Side-chain replacements in a minibinder against an actinomycete SCP-domain protein

The target was a bacterial SCP orthologue domain-containing protein from Actinomycetes, and the sequence used may represent a single domain of it. The site comprised a basic stretch of helix, a proline-containing loop and nearby strands. The binder was a helical protein of 77 residues.

Target sequence: MTESSLDNARAALERVRSYAEHPDTTPKPERKLLKEAVKLSVGEIGVRAPGHSVELRVPPYAAVQCIEGPRHTRGTPPNVVEMSPLVWLRCALGLQTFADGLATGEISASGNRAAEVGMHLPI

Starting binder sequence: MFEALEKLSIDQLLEVIEEMRKLFSKDEESRYMKDLIGYGNSDDEEDAKEKLAKKLREFLSEDEKKREFFERWAEEQ

All structures and binding outcomes described here were estimated by computation, and none was measured experimentally.

On the target, R31, K32 and K35 lay in the helix, K28, P59 and P60 in loops, and R57, Y61, A62, A63 and E82 in strands. The starting binder laid L14, M33, L36 and I37 against the target's proline pair, while its R21, E29, D43 and E45 formed salt bridges with target E82, R57, K35 and R31, respectively. Each variant was compared with the template, meaning the best design up to that point. Replacements always refer to the binder.

With D11N+E18K+L36K, computed binding went down. In the template, D11 had grazed target R31, E18 had sat near the like-charged target E82, and L36 had rested on target P60. The variant could not be placed reliably, so its contacts were unknown. A charged lysine may have suited the proline surface poorly, although the three replacements were not separated.

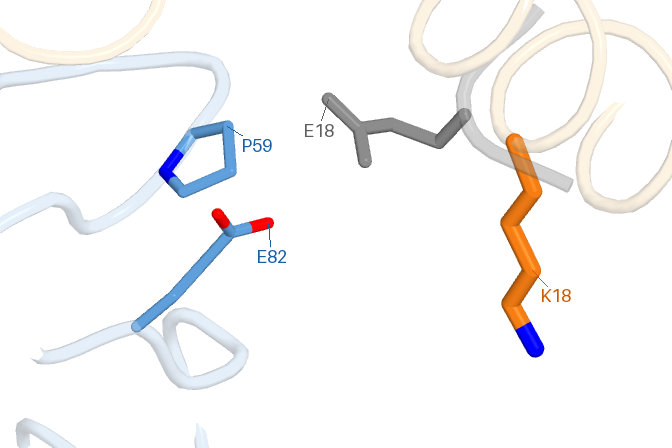
E18K near target P59 and E82, with the variant laid onto the earlier design's pose; the old side chain is gray, the new one orange and target residues blue. The close-ups each come from a single predicted structure, whose polar contacts are dashed; a bond that most other predictions lack is treated as absent in the text.

R21N+D27Q+D43N+E45L was expected to be a weaker binder, and its position on the target was uncertain. Binder D27 had made no lasting contact, but R21, D43 and E45 had paired with target E82, K35 and R31. Neutral side chains cannot form those salt bridges, which plausibly accounted for the decline.

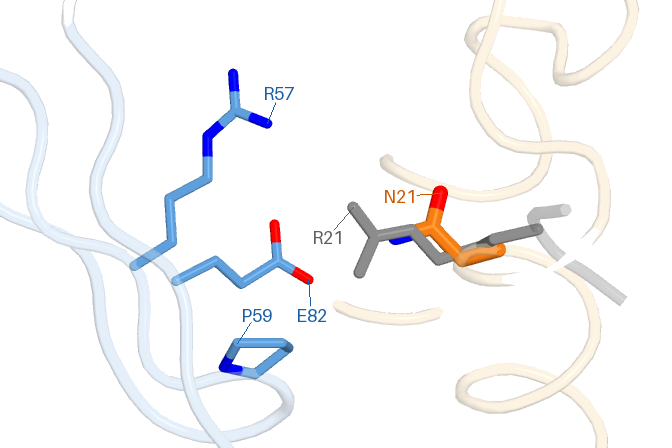
R21N with target R57, P59 and E82, the variant laid onto the earlier design's pose.

A4L+L13K+R21S was less likely to bind, by the model, and gave no dependable complex. Of the original residues, only R21 had engaged the target steadily. Loss of its salt bridge to target E82 was one possible cause, and a lysine at position 13 might also have disturbed the binder's own packing.

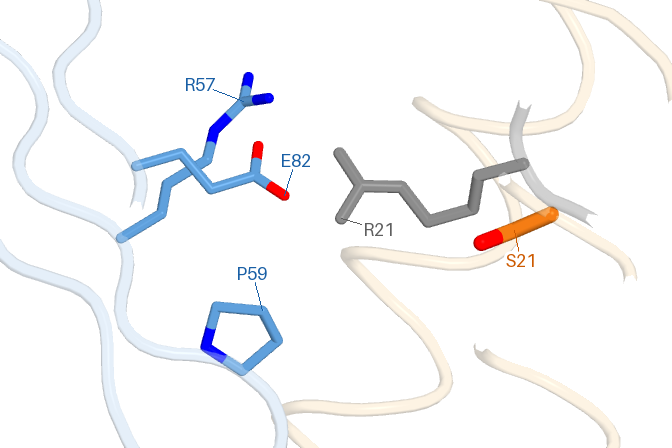
R21S beside target R57, P59 and E82.

The single replacement I37W lowered computed binding. Isoleucine in the binder's third helix had fitted against target P59, P60 and A62, whereas the tryptophan variant had no well-defined binding mode. Both side chains are hydrophobic, so the indole ring was probably too large for the space.

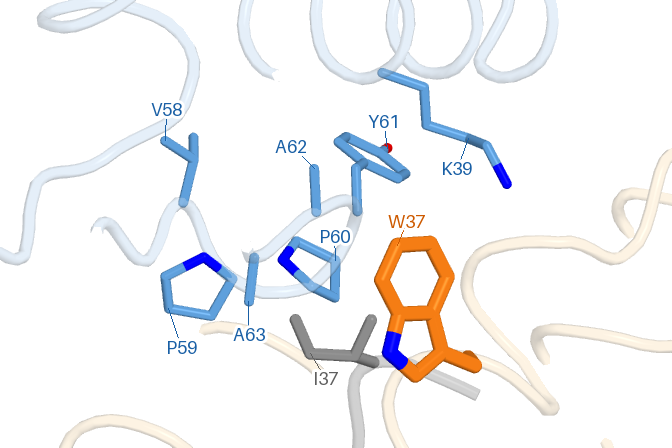
I37W with target K39 and the segment from V58 to A63.

E18I was expected to be a stronger binder. Glutamate in the second helix had lain close to target E82, and the isoleucine instead contacted target P60. Relief of charge repulsion and added nonpolar contact with the proline ring could both have contributed. This variant became the template.

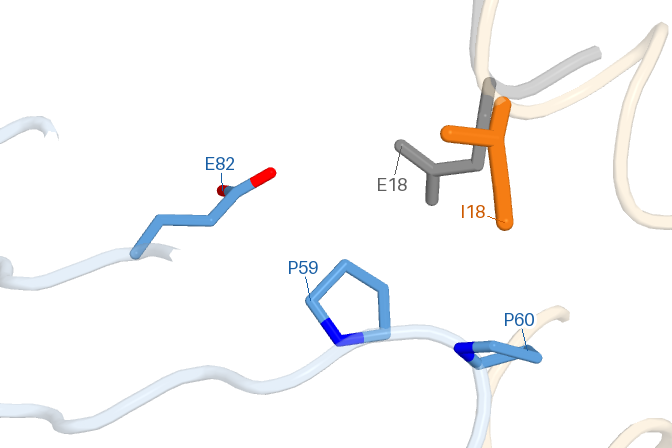
E18I near target P59, P60 and E82.

Computed binding fell sharply with M33E, and no trustworthy pose emerged. The methionine had lain against target R57 and P59. Although glutamate could in principle pair with the arginine, the result suggested that this position needed a nonpolar cover for the proline more than it needed a charge.

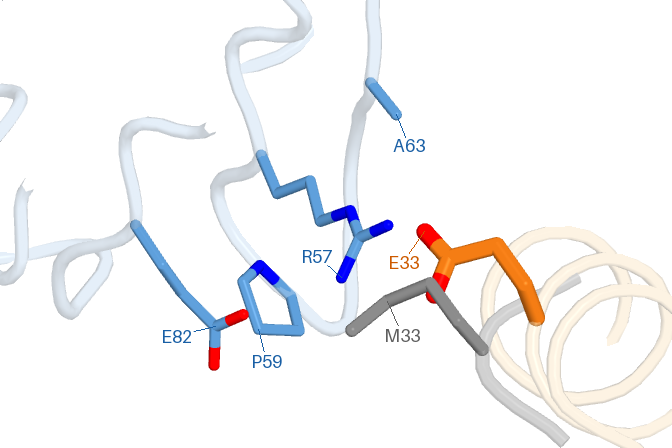
M33E among target R57, P59, A63 and E82.

D11P+L14M+M33F was much less likely to bind, by the model, and its placement was unresolved. Binder D11 had lightly touched target R31 and Y61, L14 had met P60, and M33 had covered R57 and P59. Proline might have distorted the second helix, or a rigid ring might have fitted poorly where flexible methionine had been.

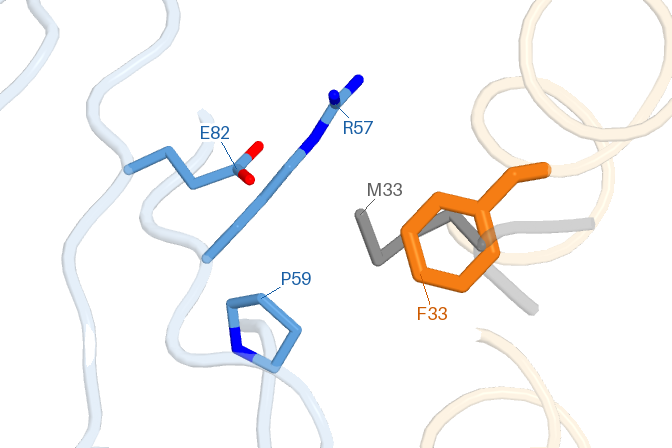
M33F with target R57, P59 and E82.

I18M left computed binding essentially unchanged. Methionine contacted target P59 where isoleucine had contacted P60. Elsewhere, binder N41 gained packing and a hydrogen bond with target K39, while binder I37 and N41 lost contact with target Y61. Either hydrophobic residue seemed acceptable at position 18, and the template kept isoleucine.

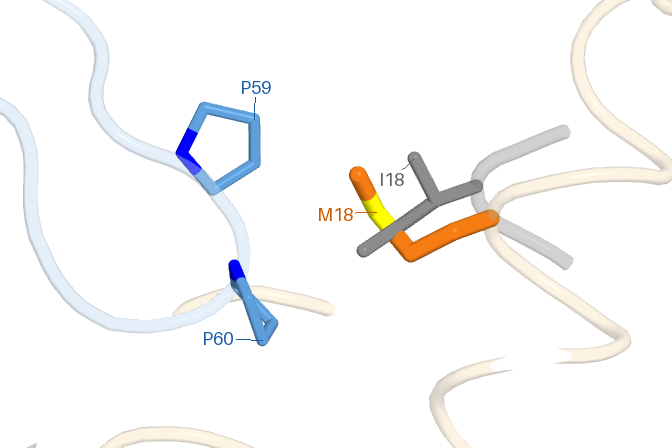
I18M next to target P59 and P60.

L14Q+R21K+M33N was expected to be a far weaker binder and could not be positioned with confidence. Binder L14 and M33 had covered the target prolines, and R21 had paired with target E82. Lysine preserved the positive charge, so the polar amides facing the prolines were the more obvious suspects, though this was not tested separately.

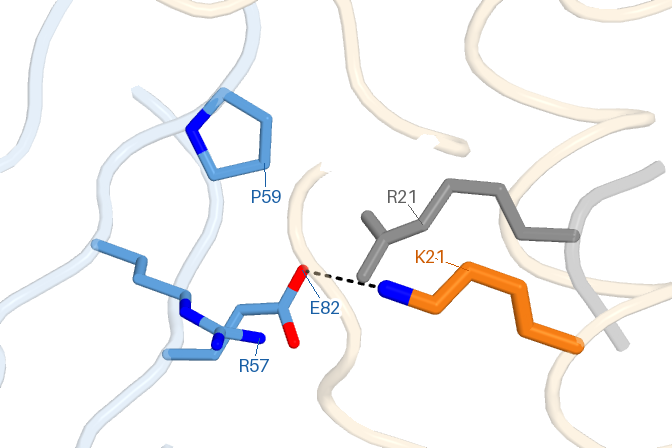
R21K with target R57, P59 and E82.

With I17L, computed binding went up, although neither side chain made steady contact with the target. Binder N41 gained contact with target K39, and binder E29 no longer sat near the like-charged target E82, while binder M33 and I37 lost contact with target R57 and Y61, respectively. These shifts offered no clear explanation, and leucine may simply have favored the helix or its internal packing. I17L was carried forward.

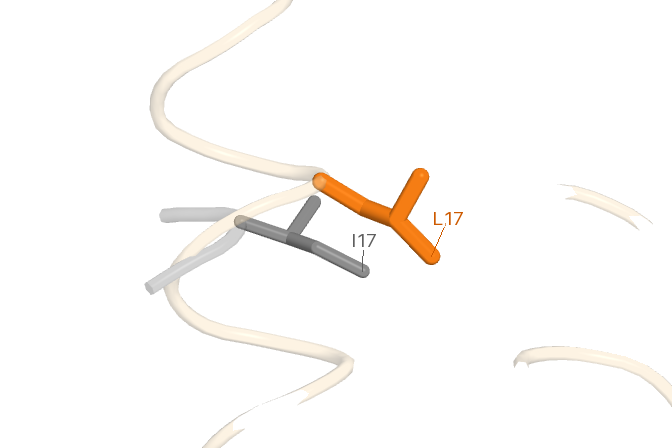
I17L, with no target residue close enough to be drawn.

S25N+D27E+S30R+A48M produced a large drop in computed binding. Binder positions 25 and 27 stayed clear of the target, and R30 lacked the serine's slight contact with target R57. The new M48 reached target R31 and P60, but binder I18 left P60, binder G40 lost its backbone hydrogen bond to R31, and binder E29 again approached target E82. The methionine may have displaced better contacts, or R30 may have been repelled by target R57.

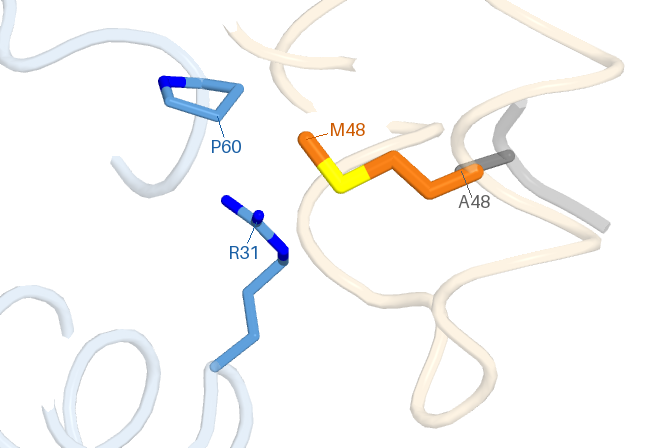
A48M with target R31 and P60, the old binder laid onto the new pose.

L14F+L36I+N41Q was more likely to bind, by the model. Binder F14 kept leucine's contact with target P60, and I36 touched that proline as lightly as L36 had. Whereas binder N41 had leaned on target K39, Q41 made a backbone hydrogen bond to target K35, contacted target Y61 and hydrogen-bonded to its backbone. Binder D11 switched its salt bridge from target R31 to K28, and I18 lost contact with target P60. The longer reach of glutamine was a plausible benefit, but the credit belonged to the set, which entered the template together.

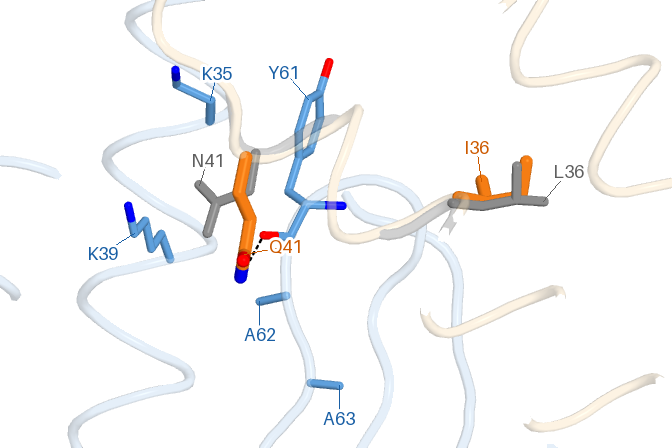
N41Q and L36I with target K35, K39, Y61, A62 and A63.

S30D was expected to bind about as well as the template and was not retained. Aspartate formed a salt bridge with target R57, where serine had made no steady contact. The cost of stripping water from the charged groups may have offset the attraction.

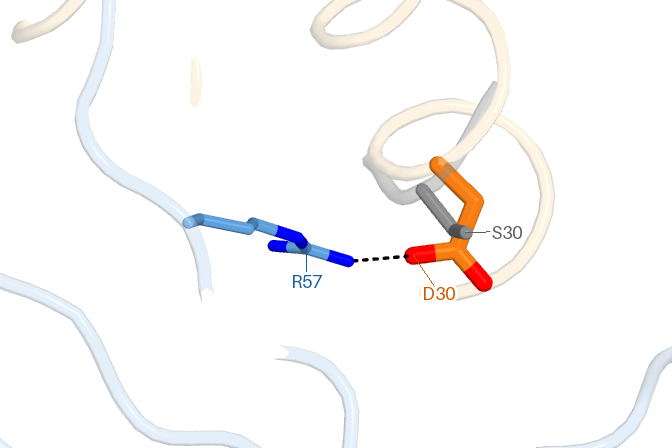
S30D beside target R57.

R21Y+E29D+G40S was much less likely to bind, by the model. Tyrosine gave up the salt bridge to target E82, although binder K22 and Y32 engaged that residue and D29 paired with target R57. Binder G40 had made a backbone hydrogen bond to target R31, whereas S40 bonded to target K35 and the P60 backbone and pressed against P60 and Y61. Meanwhile, binder I37 lost both prolines and Q41 lost its bond to the target Y61 backbone. Even a small side chain at position 40 may have pried the third helix from its seat.

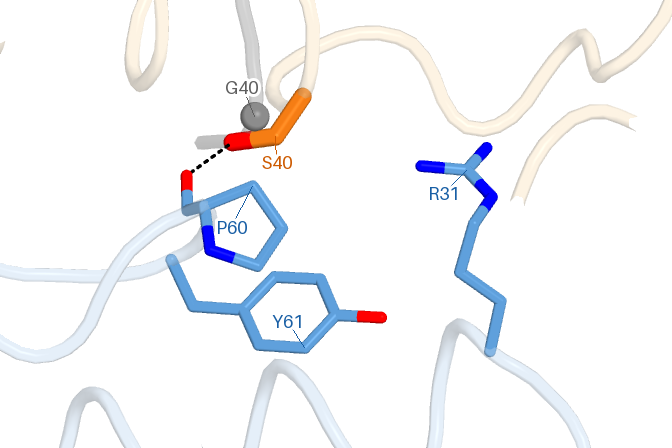
G40S with target R31, P60 and Y61.

Computed binding rose with L13Q+G38R+E46K+A48L. Binder positions 13, 38 and 46 had no persistent target contact before or after, and L48 only brushed target R31. Binder I36 settled onto target P60, while Q41 lost its packing against target Y61. The contacts explained little, though replacing a helical glycine could have steadied the third helix. All four replacements joined the template.

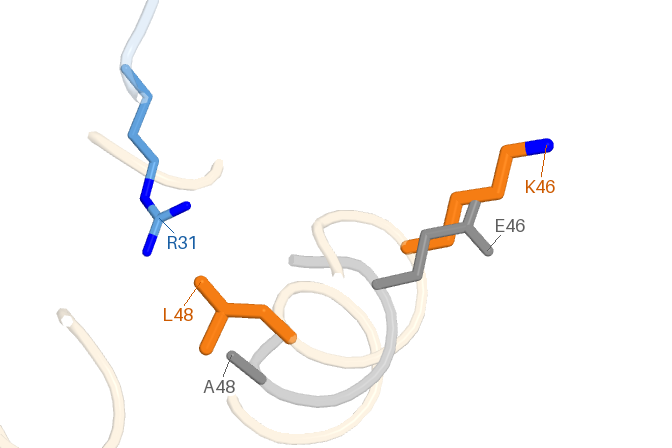
A48L and E46K near target R31.

R21T+D27K+F59L+F70M was expected to be a weaker binder. None of the new side chains engaged the target steadily, so the salt bridge from binder R21 to target E82 was lost. Binder M33 and E29 gained contact with target R57, the latter through a salt bridge, but E29 also came near target E82. That charge repulsion, the missing arginine or looser binder packing without the phenylalanines could each have mattered.

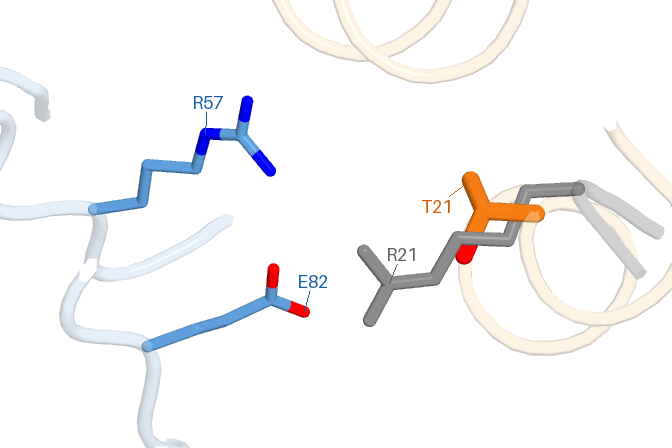
R21T with target R57 and E82.

For I37V+Q41H+D43N+L48F, computed binding went down steeply. Binder V37 kept target A62 but no longer reached the prolines, and binder I18 also left P59. H41 retained the backbone bond to target K35 but exchanged the hydrogen bond to target Y61 for one to K39. N43 touched target K32 and reduced the K35 salt bridge to a hydrogen bond. New contacts from binder F48 to target R31 and P60, and from binder E29 and M33 to target R57, evidently did not compensate.

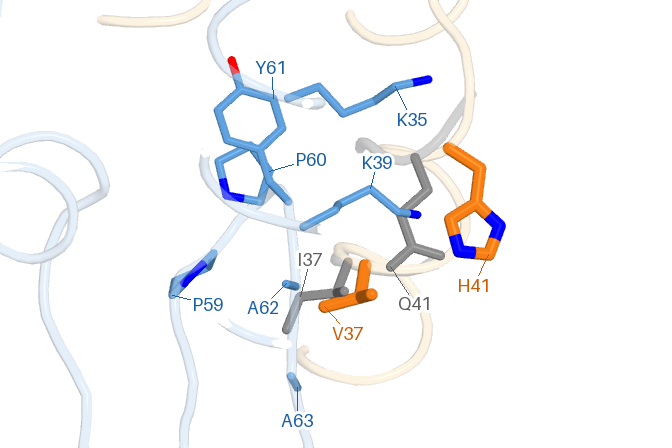
I37V and Q41H with target K35, K39 and the segment from P59 to A63.

The best design overall carried L13Q+L14F+I17L+E18I+L36I+G38R+N41Q+E46K+A48L. It was expected to be a much stronger binder than the starting design, and its interface was predicted with confidence.

Final binder sequence: MFEALEKLSIDQQFEVLIEMRKLFSKDEESRYMKDIIRYGQSDDEKDLKEKLAKKLREFLSEDEKKREFFERWAEEQ

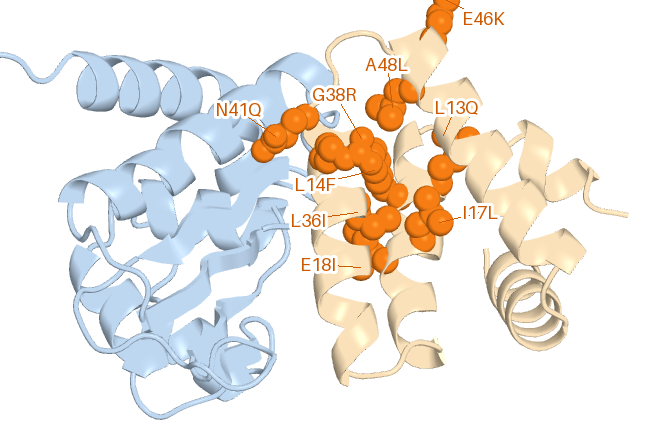
The whole final complex, with the target pale blue, the binder pale orange and side chains that differ from the start as orange spheres.

Overall, the predictions favored a close nonpolar fit around target P59 and P60, supplied by binder F14, I18, M33, I36 and I37. Position 18 accepted isoleucine or methionine, and isoleucine was preferred to the original glutamate. Methionine at 33 and isoleucine at 37 were never bettered, with M33E and I37W each unfavorable alone. Leucine was favored over isoleucine at 17, despite making no steady target contact.

Around this patch, the favored design offered acidic D11, D43 and E45 to target K28, K35 and R31, and basic R21 to target E82. Binder G40, Q41 and S42 made backbone hydrogen bonds with target R31 and K35, and Q41 also bonded to the target Y61 backbone. Every variant that replaced R21 or G40, or put methionine or phenylalanine at 48, had lower computed binding, although always alongside other replacements. The predictions thus argued against polar side chains over the prolines, excess bulk at 37 and removal of the flanking salt bridges, and showed no gain from an extra salt bridge to target R57.